# Designing a minibinder for a thioesterase domain-containing protein

The target is a thioesterase domain-containing protein from Pseudonocardiaceae.

Target sequence: MTVARYFDEVVDQLTLAGIDVTTMDIDISFAQPMRGQLLTDPGTVLRWREDLGWSTGRRSTGPSAHPTQVAGLLASG

Starting binder: NNKYGEPLLVLKFIDDDNVEEYEFYSDEDVLKFLRESLEEKPPKRVIVRLFKRKISVEALDEIFKIIREKKEEEEKEKNQ

In silico complex, binder last:
């Protein structure tokens, strides 16, 4: 699975959970692991690092987390 | 869409002290720009920013493929 398809699936799971993603940034350094972030409509930022996985600052998943797990970081409302 | 609305995608090319921003309103324009601009000398870092609109996964996948292929080419040239 490519990074593009992975992010697309994460966004899809967030949408299914009723969370609107307003901005996606994917940061590609030719010398370092990729990083990214999703800004959601509630204002929460999901940060991603290829080597660390997803994080909201206090909660994290670890690398290779399934998209449903990532949506779970925000779904406990 | 008009030109005063949000773009489909923004590319930021970052190279040492230089940051260049490019706004795009269609998938085709993004791909054409990437193929042309990276053909010469790629920047050290590219940030791909998407707004309020889901680009097709196929187009996004192609964007990353172009950037990654150029990264691999640059690494080989440096080793020669």
């Amino acid at each position: 699975m490519t990074v593009a398809r992975y992010f697309d699936e994460v966004v899809d799971q967030l949408t299914l959970a009723g969370i609107d993603v307003t901005t996606m940034d994917i940061d590609i350094s030719f010398a370092q692991p990729m990083r990214g972030q999703l800004l959601t409509d509630p204002g929460t930022v999901l940060r991603w690092r290829e080597d660390l996985g997803w994080s909201t600052g206090r909660r994290s998943t670890g690398p290779s987390a399934h998209p449903t797990q990532v949506a779970g970081l925000l779904a406990s409302g | 869409n008009n030109k005063y609305g949000e773009p489909l995608l923004v590319l930021k090319f970052i190279d040492d002290d230089n940051v260049e921003e490019y706004e795009f309103y269609s998938d085709e324009d993004v791909l054409k720009f990437l193929r042309e601009s990276l053909e010469e000398k790629p920047p050290k870092r590219v940030i791909v920013r998407l707004f309020k609109r889901k680009i097709s996964v196929e187009a996004l996948d192609e964007i990353f493929k172009i950037i990654r292929e150029k990264k691999e080419e640059e690494e080989k040239e440096k080793n020669q």

Every structure and binding outcome here is a computed prediction, not a measurement.

## Step 1

What does Leu50Arg + Lys52Met + Asp61Ser + Phe64Tyr do to the starting binder?

It is predicted to bind worse, so the start remains the running best. On strand 3, Arg50 adds a salt bridge to target Asp8, while binder Lys54 loses its bridges. On helix 2, Tyr64 reaches target Val3, but Ser61 stops packing against target Thr2. No single replacement can be blamed.

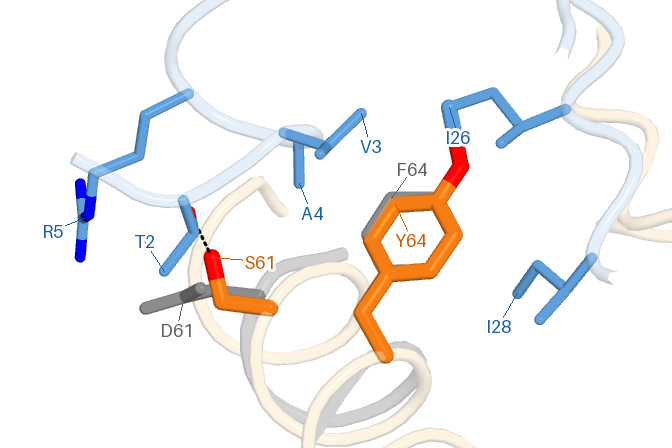
Phe64Tyr and Asp61Ser near target Thr2, Val3 and Ile26, with old side chains gray, new ones orange and target residues blue. Only one of the repeated predictions is pictured each time, with dashes for its possible hydrogen bonds; only those that persist from model to model count as bonds in the text.

## Step 2

How does Val48Tyr + Arg49Ser, on strand 3, fare?

The predicted effect is negative, and the pair is dropped. Tyr48 gains contact with target Ile28, but Ser49 trades a salt bridge to target Asp25 for a hydrogen bond and no longer reaches target Thr23. The lost charge pairing may outweigh the added packing.

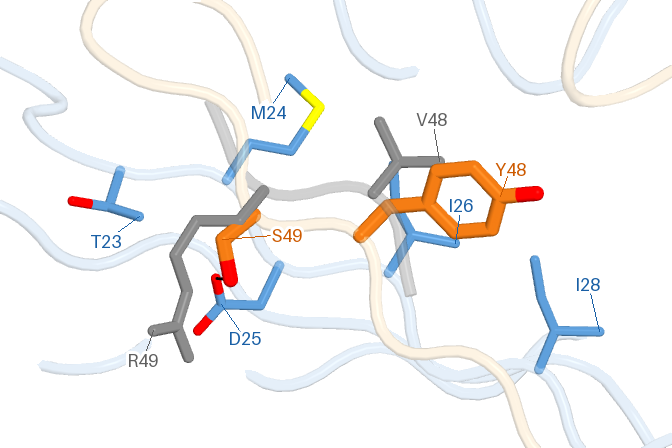
Val48Tyr and Arg49Ser beside target Thr23, Asp25 and Ile28.

## Step 3

What follows from Arg49Gln + Ile67Ser?

This variant is predicted to bind worse and is set aside. Neutral Gln49 hydrogen-bonds to target Asp25 but cannot form a salt bridge. On helix 2, small, polar Ser67 loses target Ile28. Either loss could matter.

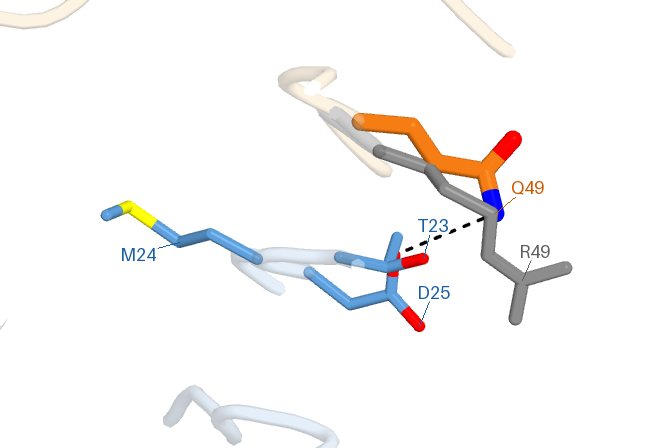
Arg49Gln beside target Thr23, Met24 and Asp25.

## Step 4

What about Phe51Thr + Arg68Asp, on strand 3 and helix 2?

Predicted binding is about the same, and the running best stands. Phe51 only grazes target Thr22 and Thr23, as Arg68 does target Met34, so there is probably little to lose.

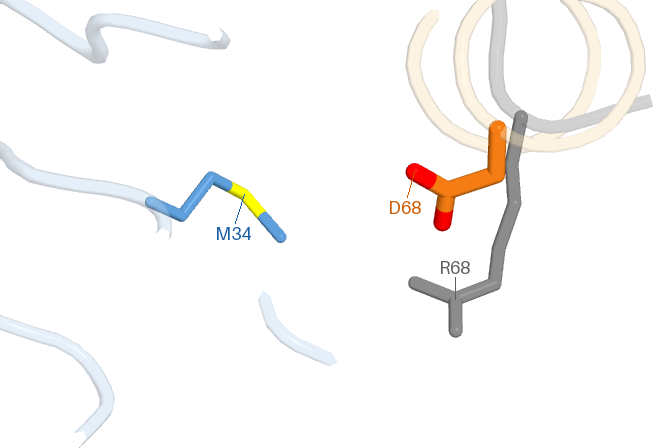
Arg68Asp near target Met34.

## Step 5

How does strand 3 respond to Lys44Arg + Leu50Tyr?

The predicted effect is neutral, and neither replacement is kept. The positions retain their backbone hydrogen bonds to target Phe30 and Met24, respectively. Such bonds need no particular side chain, which may explain the tolerance.

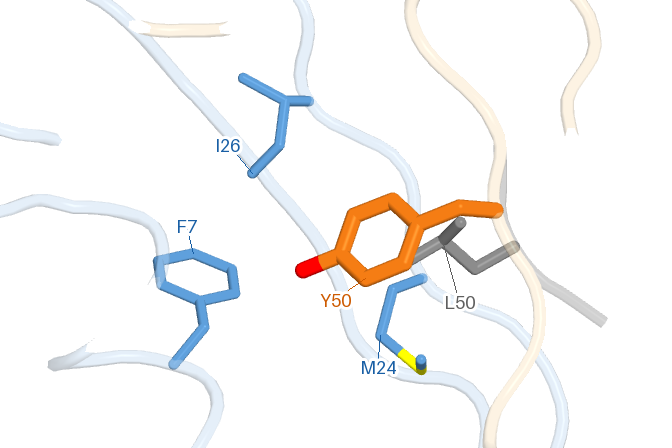
Leu50Tyr among target Phe7, Met24 and Ile26.

## Step 6

What happens with Leu50Val + Glu75Leu?

The design is predicted to bind better and becomes the running best. Val50 keeps its contacts with target Met24, while Leu75, on helix 2, finds no stable partner. In the binder's loop, Arg53 engages target Asp8 and Val11 as Lys54 loses its salt bridges. Valine's preference for strands may help, but the contacts give no clear explanation.

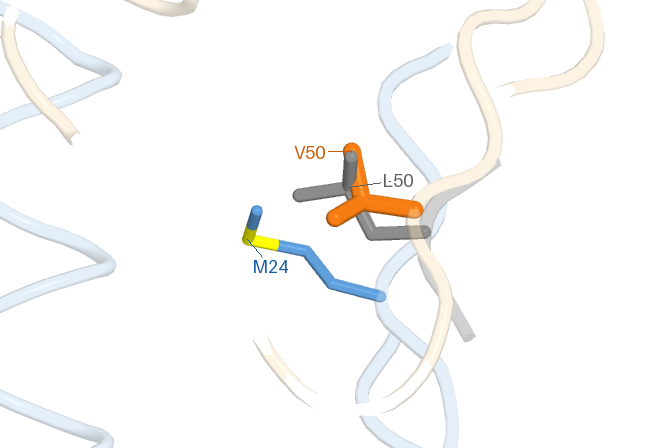
Leu50Val against target Met24.

## Step 7

How does Val46Leu + Ile47Val + Arg49Glu + Phe64Leu compare?

Predicted binding hardly moves, so the running best stays. Glu49 puts a negative charge beside target Asp25, while Leu64 adds target Val3 and binder Arg68 pairs with target Glu50. Gains may offset the repulsion; the salt bridge at binder position 49 appears dispensable here.

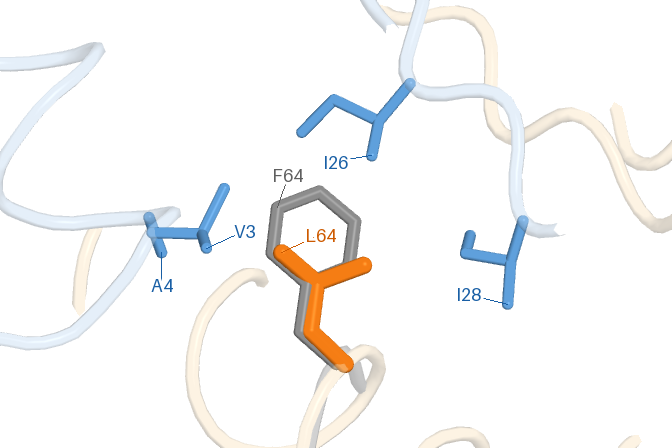
Phe64Leu among target Val3, Ala4, Ile26 and Ile28.

## Step 8

What comes of Arg45Ser + Asp61Glu + Phe64Leu + Glu74Val?

The predicted effect is positive, and all four carry forward. Along helix 2, the longer Glu61 adds packing to its salt bridge with target Arg5, Leu64 reaches target Ile28, and Val74 rests against target Phe30. Binder Glu58 also pairs with target Arg5. A better-fitting helix plausibly outweighs the strand's lost salt bridge from position 45 to target Asp27.

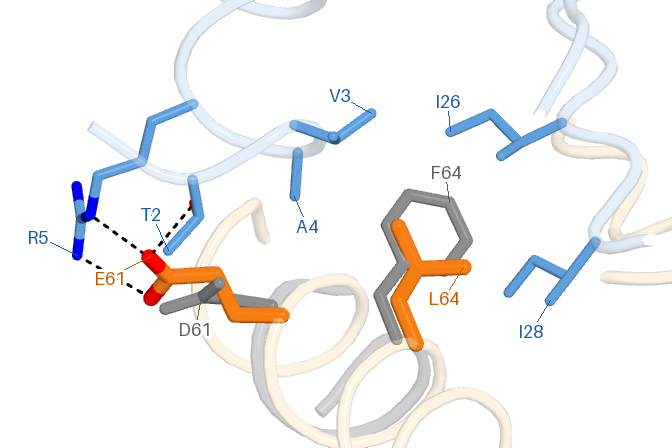
Asp61Glu and Phe64Leu near target Thr2, Arg5, Ile26 and Ile28.

## Step 9

Where does Ile47Leu + Glu58Val + Leu60Ala + Glu61Ser lead?

The variant is predicted to bind worse and is discarded. Leu47 preserves its strand contacts, but Val58 and Ser61 give up salt bridges to target Arg5, and Ala60 scarcely reaches target Ala4. The loss probably lies in helix 2.

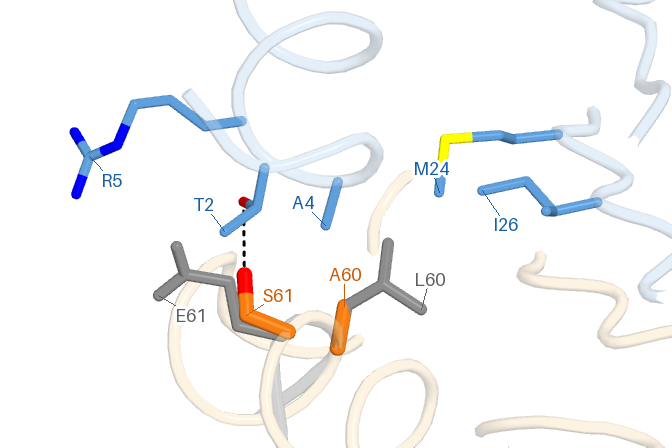
Glu61Ser and Leu60Ala near target Thr2, Ala4 and Arg5.

## Step 10

What is the effect of Pro43Trp + Val48Asn + Glu58Gln + Lys76Arg?

Predicted to bind better, this becomes the running best. Trp43 offers target Phe30 a broad aromatic surface from a loop, and binder Leu75 now meets that ring too. Asn48 adds a side-chain hydrogen bond to the backbone of target Ile26. These gains may together outweigh Gln58's lost salt bridge to target Arg5. Arg76 makes no lasting contact.

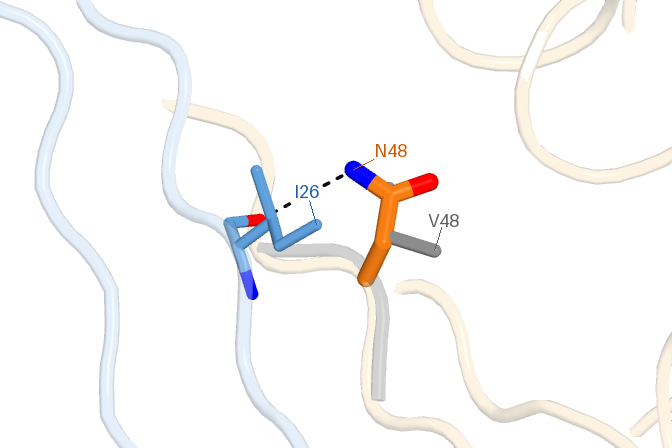
Val48Asn beside target Ile26.

## Step 11

How does Trp43Val + Lys44Ser + Asn48Val + Phe51Ile perform?

The predicted effect is negligible, leaving the running best in place. Val43 and Ile51 only brush the target, and Val48 lacks asparagine's extra hydrogen bond. Backbone pairing with target Phe30 and Ile26 survives, however, and may suffice.

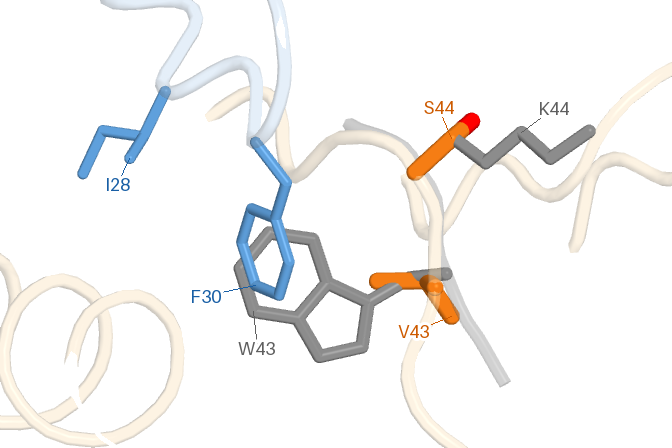
Lys44Ser and Trp43Val near target Ile28 and Phe30.

## Step 12

What does Asn48Met + Arg49Met + Leu64Ile + Val74Leu bring?

It is predicted to bind far worse and is rejected. Strand 3 slips out of register: target Ile26 pairs with binder position 49 instead of 48, and target Ile28 with position 47. Binder residues 43, 44 and 74 all lose target Phe30. The slip likely accounts for much of the decline.

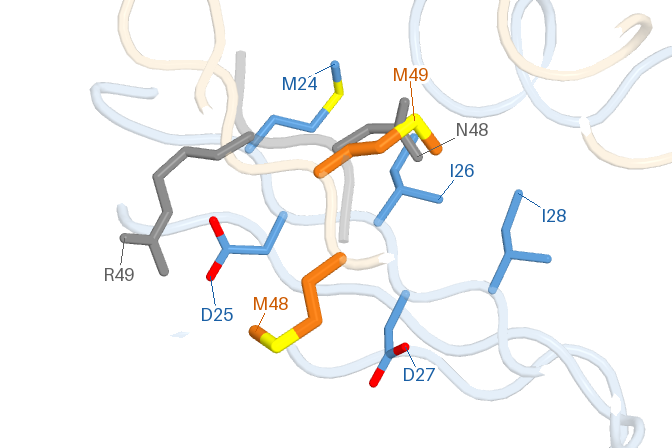
Arg49Met and Asn48Met along target Met24 to Ile28.

## Step 13

What results from Trp43Thr + Arg68Glu?

The predicted effect is strongly negative, and the running best holds. No reliable bound arrangement emerges, so new contacts cannot be read. An acidic residue at binder position 68 is tolerated in step 4, which casts suspicion on Thr43, replacing a partner of target Phe30.

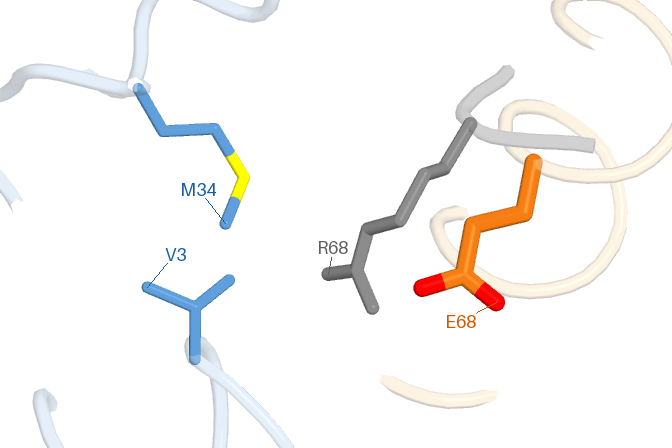
Arg68Glu near target Val3 and Met34.

## Step 14

How does Lys44Glu + Asn48Val turn out?

The design is predicted to bind about as well and is not adopted. Despite some lost packing elsewhere, these positions keep their backbone bonds to target Phe30 and Ile26. Even charge reversal at binder position 44 seems acceptable.

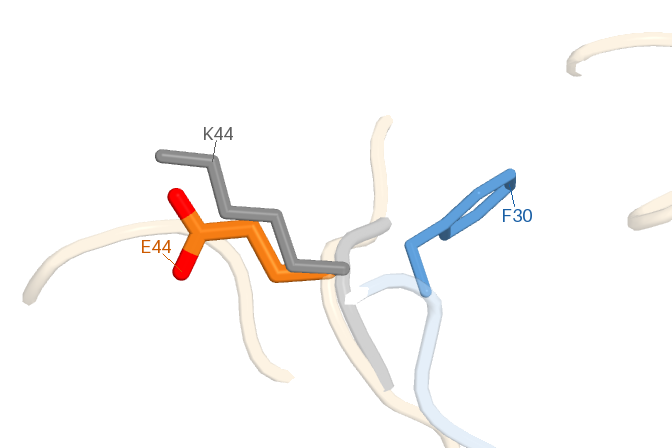
Lys44Glu beside target Phe30.

## Step 15

And what of Trp43Thr + Lys44Glu?

This pair is predicted to bind far worse, yields no dependable complex and is dropped. Glu44 is tolerated in step 14, so Thr43 is again the likely cause. Similarly sized valine is accepted in step 11, suggesting that polarity beside target Phe30 matters more than lost bulk.

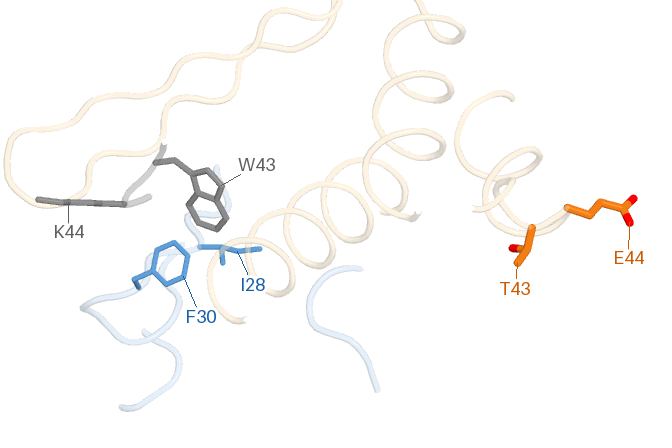
Lys44Glu and Trp43Thr, laid onto the earlier design's pose, near target Ile28 and Phe30.

## Step 16

What changes with Ile47Val + Phe51Met + Arg53Leu + Leu60Ile?

Predicted binding is far worse, with no trustworthy placement of the binder, and nothing is kept. Leucine cannot reproduce Arg53's salt bridges to target Asp8 and Asp12. That is a plausible cause, though branched Ile60 might also disturb helix packing at target Ala4.

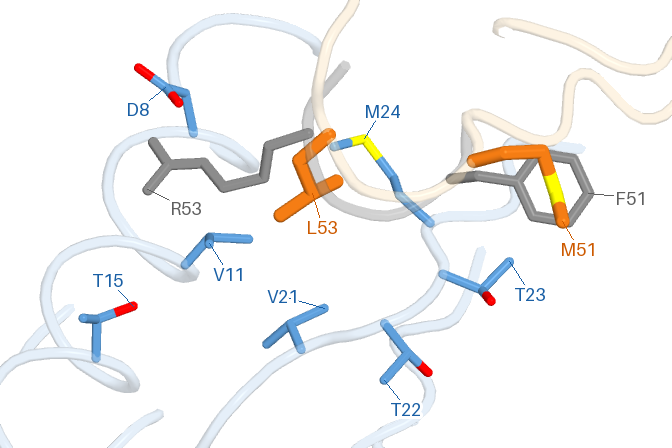
Arg53Leu and Phe51Met near target Asp8, Val11 and Thr23.

## Step 17

How does the binder take Arg49Tyr + Glu61Arg + Leu64Phe + Val74Ala?

The predicted effect is sharply negative, so the running best remains. The modelled complex is too uncertain to interpret. Judging from the old contacts, Arg61 would face target Arg5 with a like charge, Tyr49 would forfeit the bridge to target Asp25, and Ala74 would offer target Phe30 less surface.

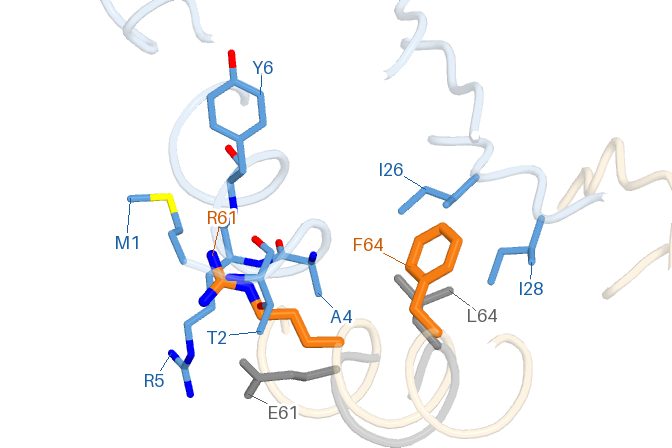
Leu64Phe and Glu61Arg, laid onto the earlier design's pose, near target Thr2, Arg5 and Ile26.

## Step 18

What does Val46Ile + Asn48Ser + Arg53Lys + Leu75Ala produce?

The variant is predicted to bind far worse and is not retained. Ile46 and Ser48 keep their backbone bonds, but Lys53, although positive, loses target Asp8, Val11 and Asp12. Binder Trp43 and Lys44 release target Phe30, which Ala75 only skims. Both ends of the interface appear to loosen.

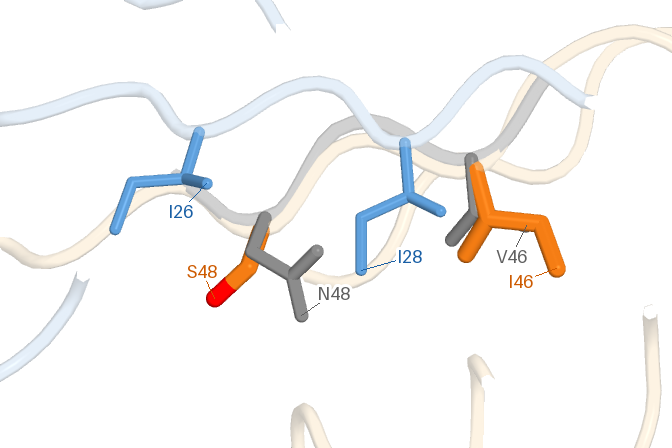
Asn48Ser and Val46Ile beside target Ile26 and Ile28.

## What this target wants

The overall best design comes from step 10 and includes the replacements from steps 6 and 8. It is predicted to bind far better than the start.

Final binder: NNKYGEPLLVLKFIDDDNVEEYEFYSDEDVLKFLRESLEEKPWKSVINRVFKRKISVQALEEILKIIREKKEEVLREKNQ

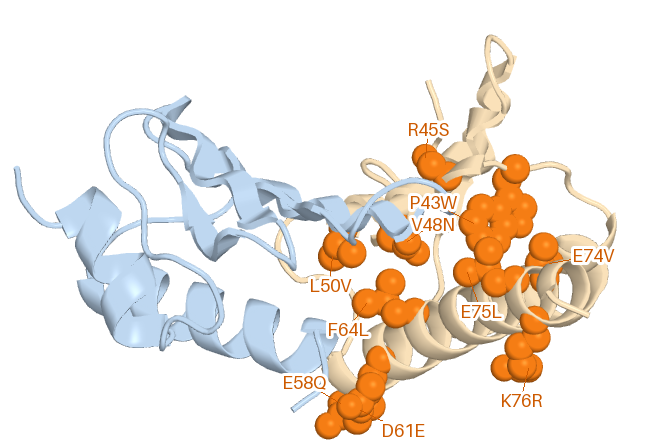
The final complex, with the target pale blue, the binder pale orange and side chains that differ from the start as orange spheres.

The predictions favor backbone pairing that runs in register from binder positions 44 to 52 along target Phe30 to Thr22. Side chains at binder positions 44 and 51 can vary, and valine suits 50. Binder Arg49 complements target Asp25, though it is not essential.

Around that strand, they favor binder Arg53 facing target Asp8 and Asp12, and binder Glu61 facing target Thr2 and Arg5. Nonpolar binder residues at 57, 60, 64 and 67 cover target Ala4, Ile26 and Ile28, while those at 43, 74 and 75 surround target Phe30.

They disfavor combinations that shift the binder's strand, put threonine at 43, replace Arg53, or put serine or arginine at 61. Because replacements always come in groups, each single-position preference remains an inference.